# Substitutions in a nanobody designed against a HEPN domain protein

The target was a HEPN domain-containing protein from unclassified Candidatus Micrarchaeota.

Target sequence: MKRNLSDLLRDNEVKAVKPDEEQAKDCIAVAERDLKASLANLKMGEFDWAFAVAYNAMIQATRALMLAEGYAPVGEAHHKAVVDYAWMKLGASAEGEAEFFEHARKKRHHVVYDKAGTVTRREAEEALTHATKLVAAIKNKLKR

Starting nanobody, numbered sequentially along the chain: EVQLVESGGGLVQAGGSLRLSCVASGIDVELSNLAWYRQPPGNERDWVATIKLLSKEYADSVKGRFTVSRDNAKNTLYLQMNSLEPEDTATYYCWDEQFRIWGQGTLVTVSS

Modelled complex:
């Protein structure tokens, strides 16, 4: 919430790379497949999986934005940098989605430790709704 | 870029049926919470039906007569209206909850 792009670069959490539109398109395609997979899990009552897959869609869509703008997280598993990037780029127009994204990152950690129903139906549904909105916002920013 | 376009309205006799369509672009109807509203002449818009990811809800005045559904392949939301009454006369609007976007509406007139 309080770090900007200069901070992330200075702290070596995000690095500059050559903009890569093709890889960005690939990340969007993964995000879109994840949204559908999340819905399928939600319908089957697999709420932990529905949540986890919706969260991955948010990660992949934000990675697409980063790559198109010439950035990447330092380390593939550095989700905090990805979330901070989304907040920085979308916060004014999608503040609720960026706040949810940080909440989901923290919750995702706990879901990994307890696989026996830590996510409610409402939480899974909410995650997919937010993920769908975030992916749409990023696609709009990329001008598809 | 999100657009909703309603169609299928017209003049129908009381007791008749009509199916409204709402074709969406810029969103995926399968992943969207969508609703139908209607605005009777000279009145405010009233909620009619909502379709969510796992559920459907209807206003009491239309339960048993109206059915909301999706056709994901056509990216279209439907409202099937049966046993129409003159009180159902209104302009019907499609609504997207996430982007808070309205369509332009389609007029339904139910004659006695």
């Amino acid at each position: 919430m309080k770090r900007n792009l200069s901070d992330l670069l200075r702290d070596n959490e995000v690095k500059a790379v050559k903009p890569d539109e093709e890889q960005a398109k690939d990340c969007i395609a993964v995000a879109e497949r994840d949204l559908k997979a999340s819905l399928a899990n939600l319908k089957m009552g697999e709420f932990d999986w529905a949540f986890a897959v919706a969260y991955n869609a948010m990660i992949q869509a934000t990675r697409a934005l980063m790559l198109a703008e010439g950035y990447a997280p330092v380390g593939e598993a550095h989700h905090k940098a990805v979330v901070d990037y989304a907040w920085m780029k979308l916060g004014a127009s999608a503040e609720g989605e960026a706040e949810f994204f940080e909440h989901a990152r923290k919750k995702r950690h706990h879901v990994v430790y307890d696989k026996a129903g830590t996510v409610t139906r409402r939480e899974a549904e909410e995650a997919l709704t937010h993920a769908t909105k975030l992916v749409a916002a990023i696609k709009n920013k990329l001008k598809r | 870029e999100v657009q909703l376009v309603e169609s299928g309205g017209g003049l129908v006799q009381a007791g008749g049926s009509l199916r409204l369509s709402c074709v969406a672009s810029g969103i995926d109807v399968e992943l969207s919470n969508l609703a139908w509203y209607r605005q009777p002449p000279g009145n405010e818009r009233d909620w009619v039906a909502t379709i969510k990811l796992l559920s459907k809800e209807y206003a009491d005045s239309v339960k048993g007569r109206f059915t909301v559904s999706r056709d994901n392949a056509k990216n279209t939301l439907y409202l099937q209206m049966n046993s129409l009454e003159p009180e159902d006369t209104a302009t019907y609007y499609c609504w997207d909850e996430q982007f808070r976007i309205w369509g332009q509406g389609t007029l339904v007139t139910v004659s006695s």

All structures and outcomes below were predicted by computer, and none was tested experimentally.

## 1. E30V and F99L

The starting nanobody served as the template. Its Glu30, in CDR1, formed a salt bridge with target Lys36 and lay against Leu39, while its Phe99, in CDR3, rested on target Ala136.

With E30V and F99L, computed binding went down sharply. The candidate could not be placed reliably, so its contacts were unknown. Loss of the charge, the aromatic ring or both may have been responsible.

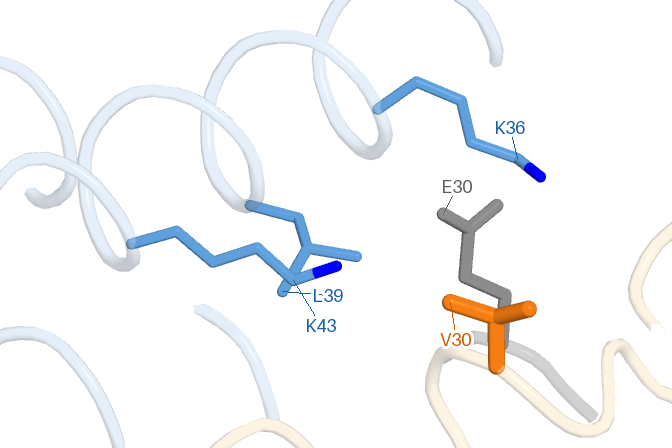
E30V overlaid on the template's pose near target Lys36, Leu39 and Lys43, with the old side chain gray, the new one orange and target residues blue. Each close-up shows one of several predicted models, with close polar atoms joined by dashes; the description keeps to bonds found in a majority of the models.

## 2. E30V, L31I and F99N

This candidate combined E30V with L31I and F99N. Besides the template's Glu30 and Phe99 contacts, it altered Leu31, which nestled among target Leu35, Lys36, Leu39 and Leu128.

It was a far poorer predicted binder, with no dependable binding geometry. Valine again removed the salt-bridging group and asparagine offered little hydrophobic surface, but their effects could not be separated from that of isoleucine.

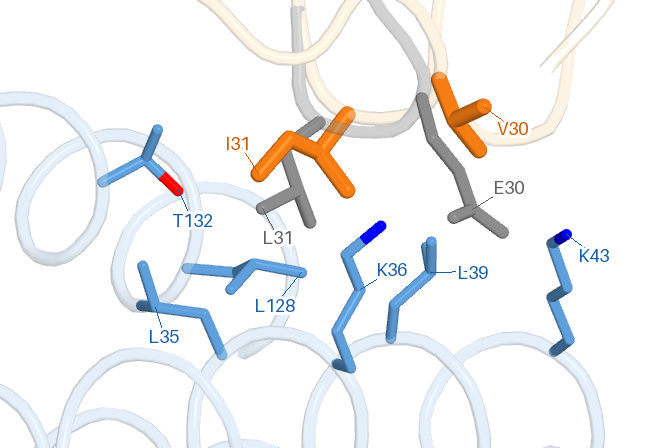
L31I and E30V overlaid on the template's pose beside target Leu35, Lys36, Leu39 and Leu128.

## 3. D28T, E30D and F99Y

D28T and E30D changed the binder's acidic partners of target Lys36, and F99Y added a hydroxyl to the ring over target Ala136.

The calculation strongly disfavored the set and left its position uncertain. Threonine carries no charge and aspartate has a shorter reach than glutamate, so pairing with the lysine may have suffered. The tyrosine hydroxyl may also have suited a nonpolar contact poorly.

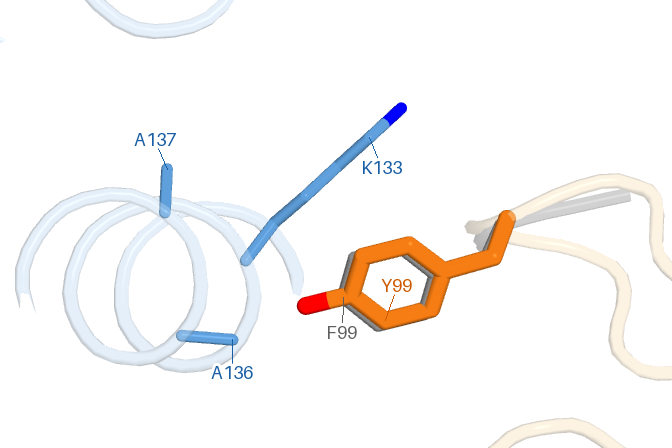
F99Y overlaid on the template's pose near target Lys133, Ala136 and Ala137.

## 4. L31V and L53T

L31V shortened the CDR1 leucine that lay among target Leu35, Lys36, Leu39 and Leu128. L53T replaced a CDR2 leucine touching target Leu39, Leu42, Glu125 and Leu128.

The pair was expected to reduce affinity greatly, and no credible complex emerged. Both template leucines met the same hydrophobic patch, which two smaller side chains, one of them polar, may have covered inadequately.

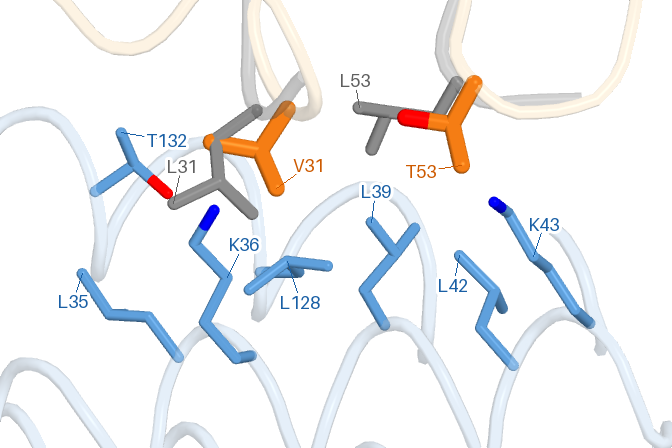
L53T and L31V overlaid on the template's pose, facing target Leu35, Leu39, Leu42 and Leu128.

## 5. L53A and Q98E

L53A cut the same CDR2 leucine back to a methyl group. Q98E altered binder Gln98, which lay against target Thr129, hydrogen-bonded to that residue's backbone, and used its own backbone to bond with target Lys133.

Computed binding fell steeply, and the interface was unresolved. Alanine would give up most of the leucine's packing, while glutamate cannot donate a side-chain hydrogen bond as glutamine can. Either could have contributed.

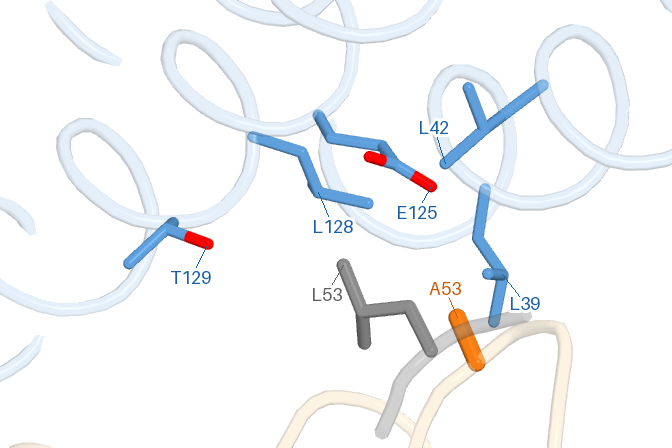
L53A shown with target Leu39, Leu42, Glu125 and Leu128.

## 6. L31V and F99L

Here L31V, at the target's leucine patch, was paired with F99L, at target Ala136.

The result was a much poorer predicted binder whose placement was unreliable. Both substitutions kept hydrophobic character but reduced size, suggesting that hydrophobicity alone was insufficient at one or both positions.

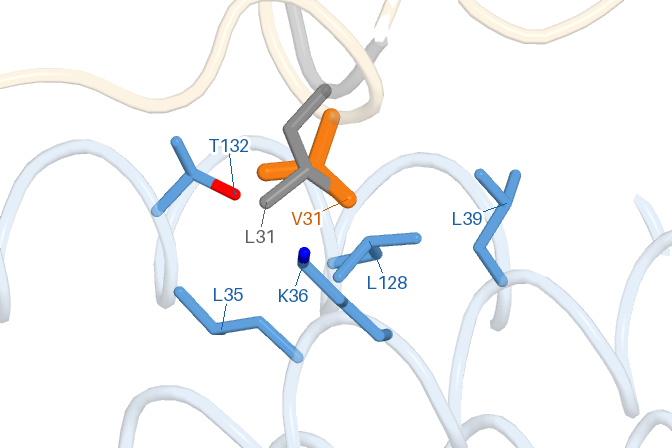
L31V shown with target Leu35, Lys36, Leu39 and Leu128.

## 7. L53Q and F99K

L53Q put an amide where the binder's leucine had met target Leu39, Leu42, Glu125 and Leu128. F99K put a positive charge in place of the ring on target Ala136.

This candidate was heavily disfavored by the calculation and had no well-defined pose. Polar groups plausibly fitted these largely nonpolar contacts badly, and the new lysine might also have been repelled by nearby target lysines.

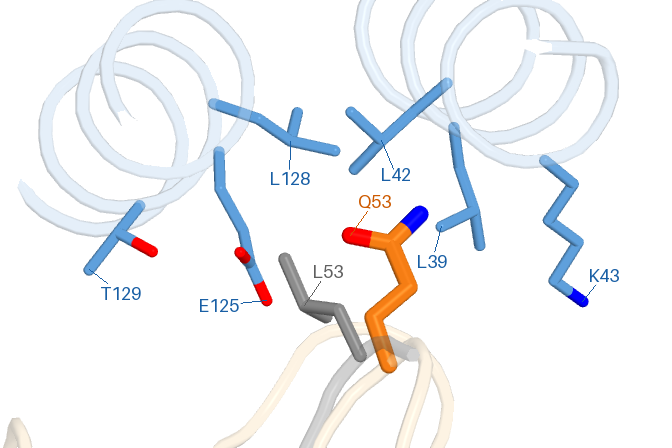
L53Q overlaid on the template's pose among target Leu39, Leu42, Glu125 and Leu128.

## 8. L31V and L54F

L31V, at the leucine patch, was next combined with L54F. The template's Leu54, in CDR2, touched target Leu42, Lys43, Arg121 and Glu125.

A large reduction in affinity was expected, and the contacts could not be assigned. A bulky ring may have been awkward among the mostly charged neighbors of position 54, although the valine's share was unknown.

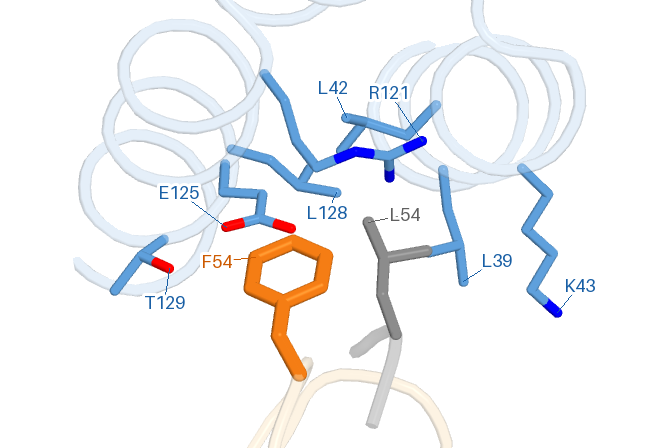
L54F shown with target Leu42, Lys43, Arg121 and Glu125.

## 9. D28H, L54V and F99L

These substitutions touched all three binder loops: Asp28 paired with target Lys36, Leu54 lay by target Leu42 and its charged neighbors, and Phe99 covered target Ala136.

Computed binding dropped markedly, leaving no trustworthy arrangement of the chains. Histidine could not supply aspartate's negative charge, and the ring at 99 was again absent. Both were plausible causes, with the role of L54V undetermined.

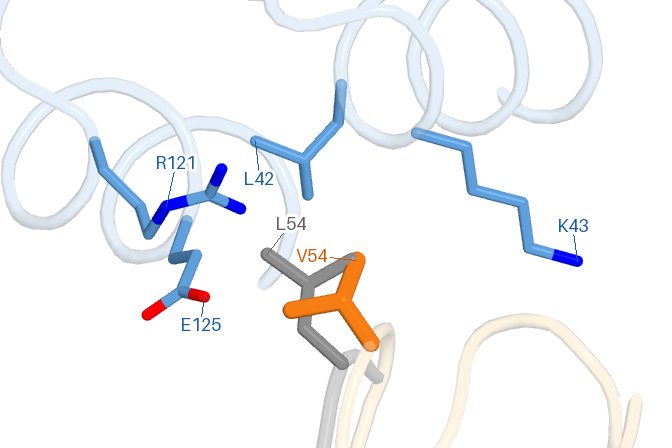
L54V shown with target Leu42, Lys43, Arg121 and Glu125.

## 10. D28E, N33S and L53V

D28E lengthened the binder's acid at target Lys36, and N33S shortened a CDR1 residue that only grazed target Thr129. L53V trimmed the leucine facing target Leu39, Leu42, Glu125 and Leu128.

Despite their conservative chemistry, the substitutions gave a far poorer predicted binder. No contacts could be established to explain this, though the starting interface may have been sensitive to side-chain length.

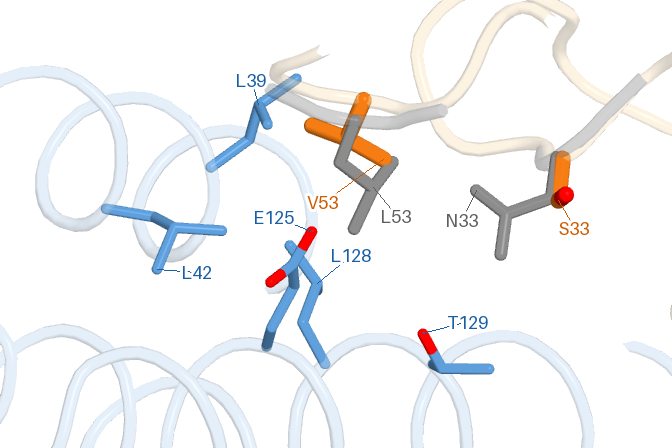
L53V and N33S overlaid on the template's pose near target Leu39, Leu42, Leu128 and Thr129.

## 11. L31F, L53I and F99L

L31F and L53I reshaped the binder leucines that shared target Leu39 and Leu128, while F99L replaced the ring on target Ala136.

The calculation disfavored the combination by a wide margin and did not settle on a pose. All the new residues were hydrophobic, so shape was a likelier problem than polarity.

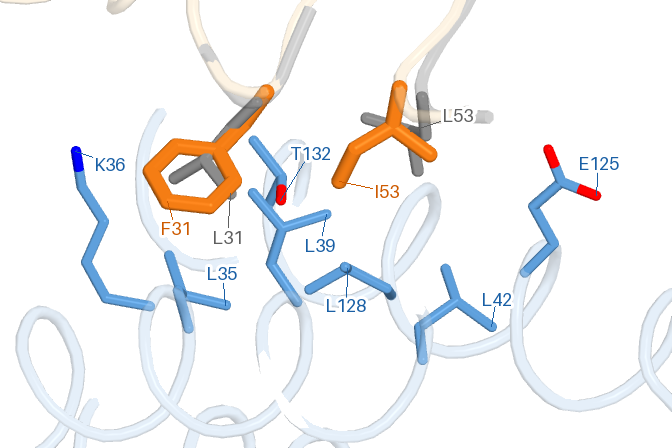
L31F and L53I overlaid on the template's pose against target Leu35, Leu39, Leu42 and Leu128.

## 12. S32H and Q98S

S32H enlarged a CDR1 serine that had no consistent contact with the target. Q98S shortened the glutamine that hydrogen-bonded to target Thr129 and Lys133.

Computed binding went up, and this candidate became the template. Binder His32 lay against target Thr132, and Ser98 met target Lys133 without the former hydrogen bonds. Elsewhere, binder Glu30 gained a salt bridge with target Lys43, and binder Leu53 lost touch with target Leu39. The added histidine surface and the smaller residue at 98 may have allowed a better seating, but neither was tested alone.

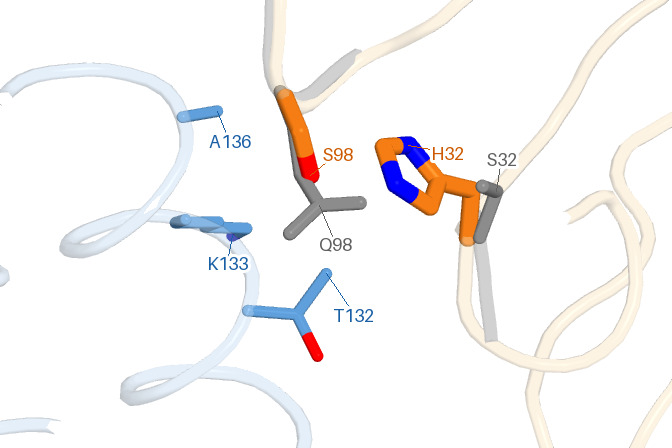
Q98S and S32H near target Thr132, Lys133 and Ala136, with the earlier binder overlaid on the candidate's pose.

## 13. L31V and R100L

In the new template, Leu31 still touched target Leu35, Lys36, Leu39 and Leu128, and Arg100 in CDR3 merely brushed target Ser93. They were changed by L31V and R100L.

Computed binding was essentially unchanged, and the template was retained. Binder Val31 lost target Leu128 but kept the other contacts and gained a backbone hydrogen bond to target Thr132, possibly an even exchange. Binder Leu100 made no lasting contact. The earlier losses involving L31V may therefore have reflected its partner substitutions or the different template.

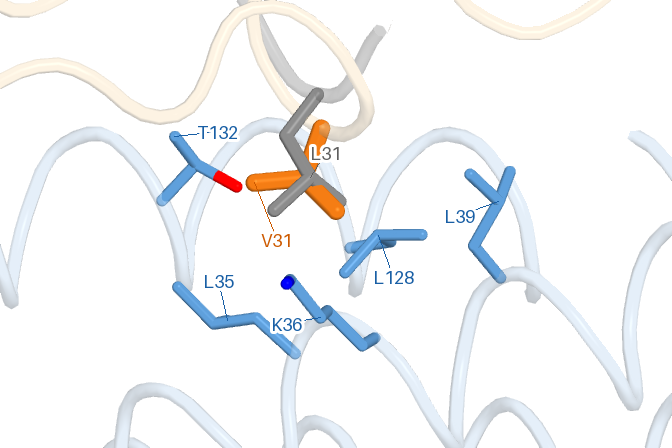
L31V shown with target Leu35, Lys36, Leu39, Leu128 and Thr132.

## 14. N33T, K52R and L54E

Before these substitutions, binder Asn33 lightly touched target Thr129, and Lys52 in CDR2 had no regular partner. Binder Leu54 lay against target Leu42, Arg121 and Glu125.

The set was expected to enhance affinity and was carried forward as the template. Binder Thr33 and Arg52 both grazed target Thr129, Glu54 made no persistent contact, and binder Leu53 lost target Leu128. These contacts did not explain the gain, although they suggested that hydrophobic packing at position 54 was dispensable here.

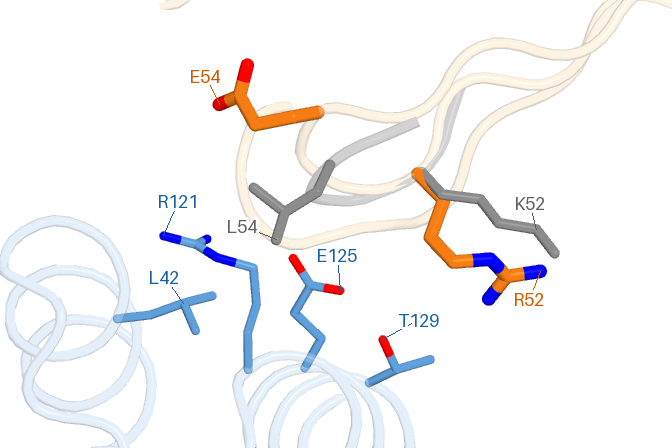
L54E and K52R shown with target Leu42, Arg121, Glu125 and Thr129.

## 15. G26K and E30I

G26K replaced a CDR1 glycine that did not engage the target. E30I replaced the glutamate that now paired with target Lys43 and lay against Leu39.

The candidate was a much poorer predicted binder and was set aside. Binder Ile30 kept the contact with target Leu39 but lost the salt bridge, while Lys26 found no partner. The missing charge pair was the likeliest cause, consistent with the earlier candidates altered at Glu30. However, replacing a flexible glycine with a cation could also have hurt.

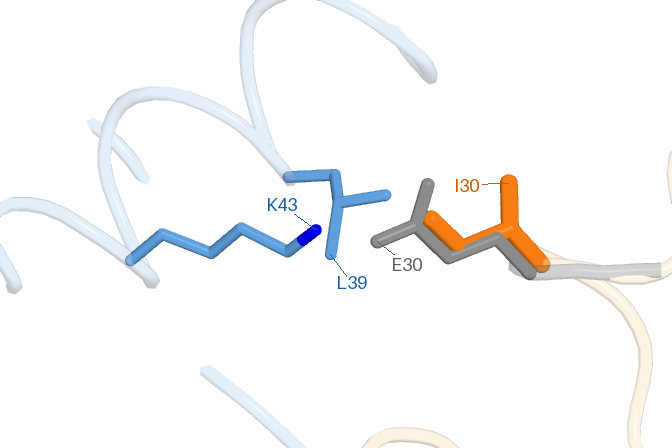
E30I shown with target Leu39 and Lys43.

## 16. E97D and R100K

E97D shortened a CDR3 acid that lay against target Lys133 and formed a salt bridge with it. R100K changed a binder residue that had no stable contact in this template.

The calculation favored this candidate, and both substitutions were kept. Binder Asp97 preserved the packing and salt bridge, and Lys100 remained unengaged. Binder Arg52 now lay against target Thr129 and hydrogen-bonded to it. The shorter acid may have drawn the binder closer to that helix, although its effect was not separated from R100K.

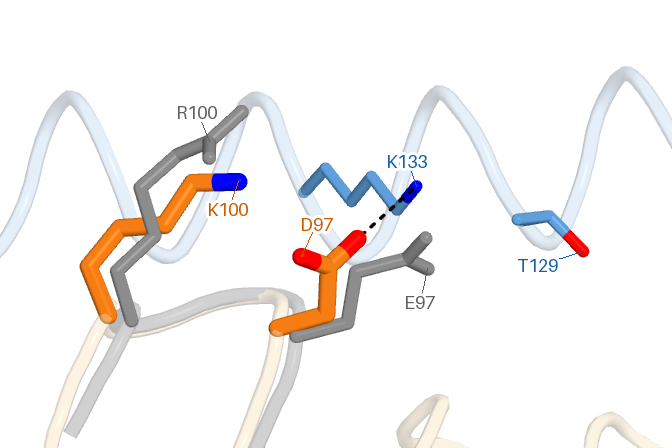
E97D and R100K shown with target Thr129 and Lys133.

## Final design and preferences of the target

Candidate 16 was the best design overall, carrying S32H, N33T, K52R, L54E, E97D, Q98S and R100K. It was a far better predicted binder than the starting nanobody, with moderate confidence in its interface.

Final nanobody: EVQLVESGGGLVQAGGSLRLSCVASGIDVELHTLAWYRQPPGNERDWVATIRLESKEYADSVKGRFTVSRDNAKNTLYLQMNSLEPEDTATYYCWDDSFKIWGQGTLVTVSS

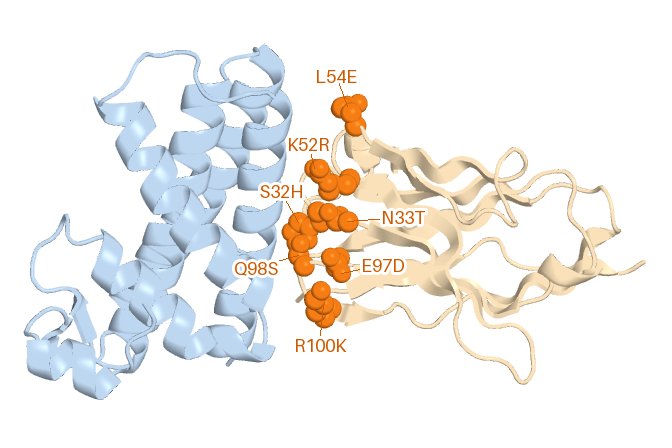
The final complex, with the target pale blue, the binder pale orange and side chains that differ from the start as orange spheres.

The predictions favored a binder that covered the hydrophobic face of the target's helices and placed acids at the surrounding lysines. Binder Asp28, Glu30 and Asp97 paired with target Lys36, Lys43 and Lys133, respectively. Between them, binder Leu31 supplied an aliphatic side chain for target Leu35, Leu39 and Leu128, with valine tolerated in one later candidate. Binder Leu53 ended against target Glu125, and Phe99 spread its ring over target Ala136, Lys139 and Asn140.

Gains came with a histidine at binder position 32 against target Thr132, a small serine at 98 beside target Lys133, and an arginine at 52 that could hydrogen-bond to target Thr129. Binder positions 54 and 100 needed no direct contact in the final model.

The predictions argued against replacing binder Asp28, Glu30, Leu53 or Phe99, even with similar residues. Every candidate that did so had much lower computed binding, although each also carried other substitutions, so no single position was shown to be essential.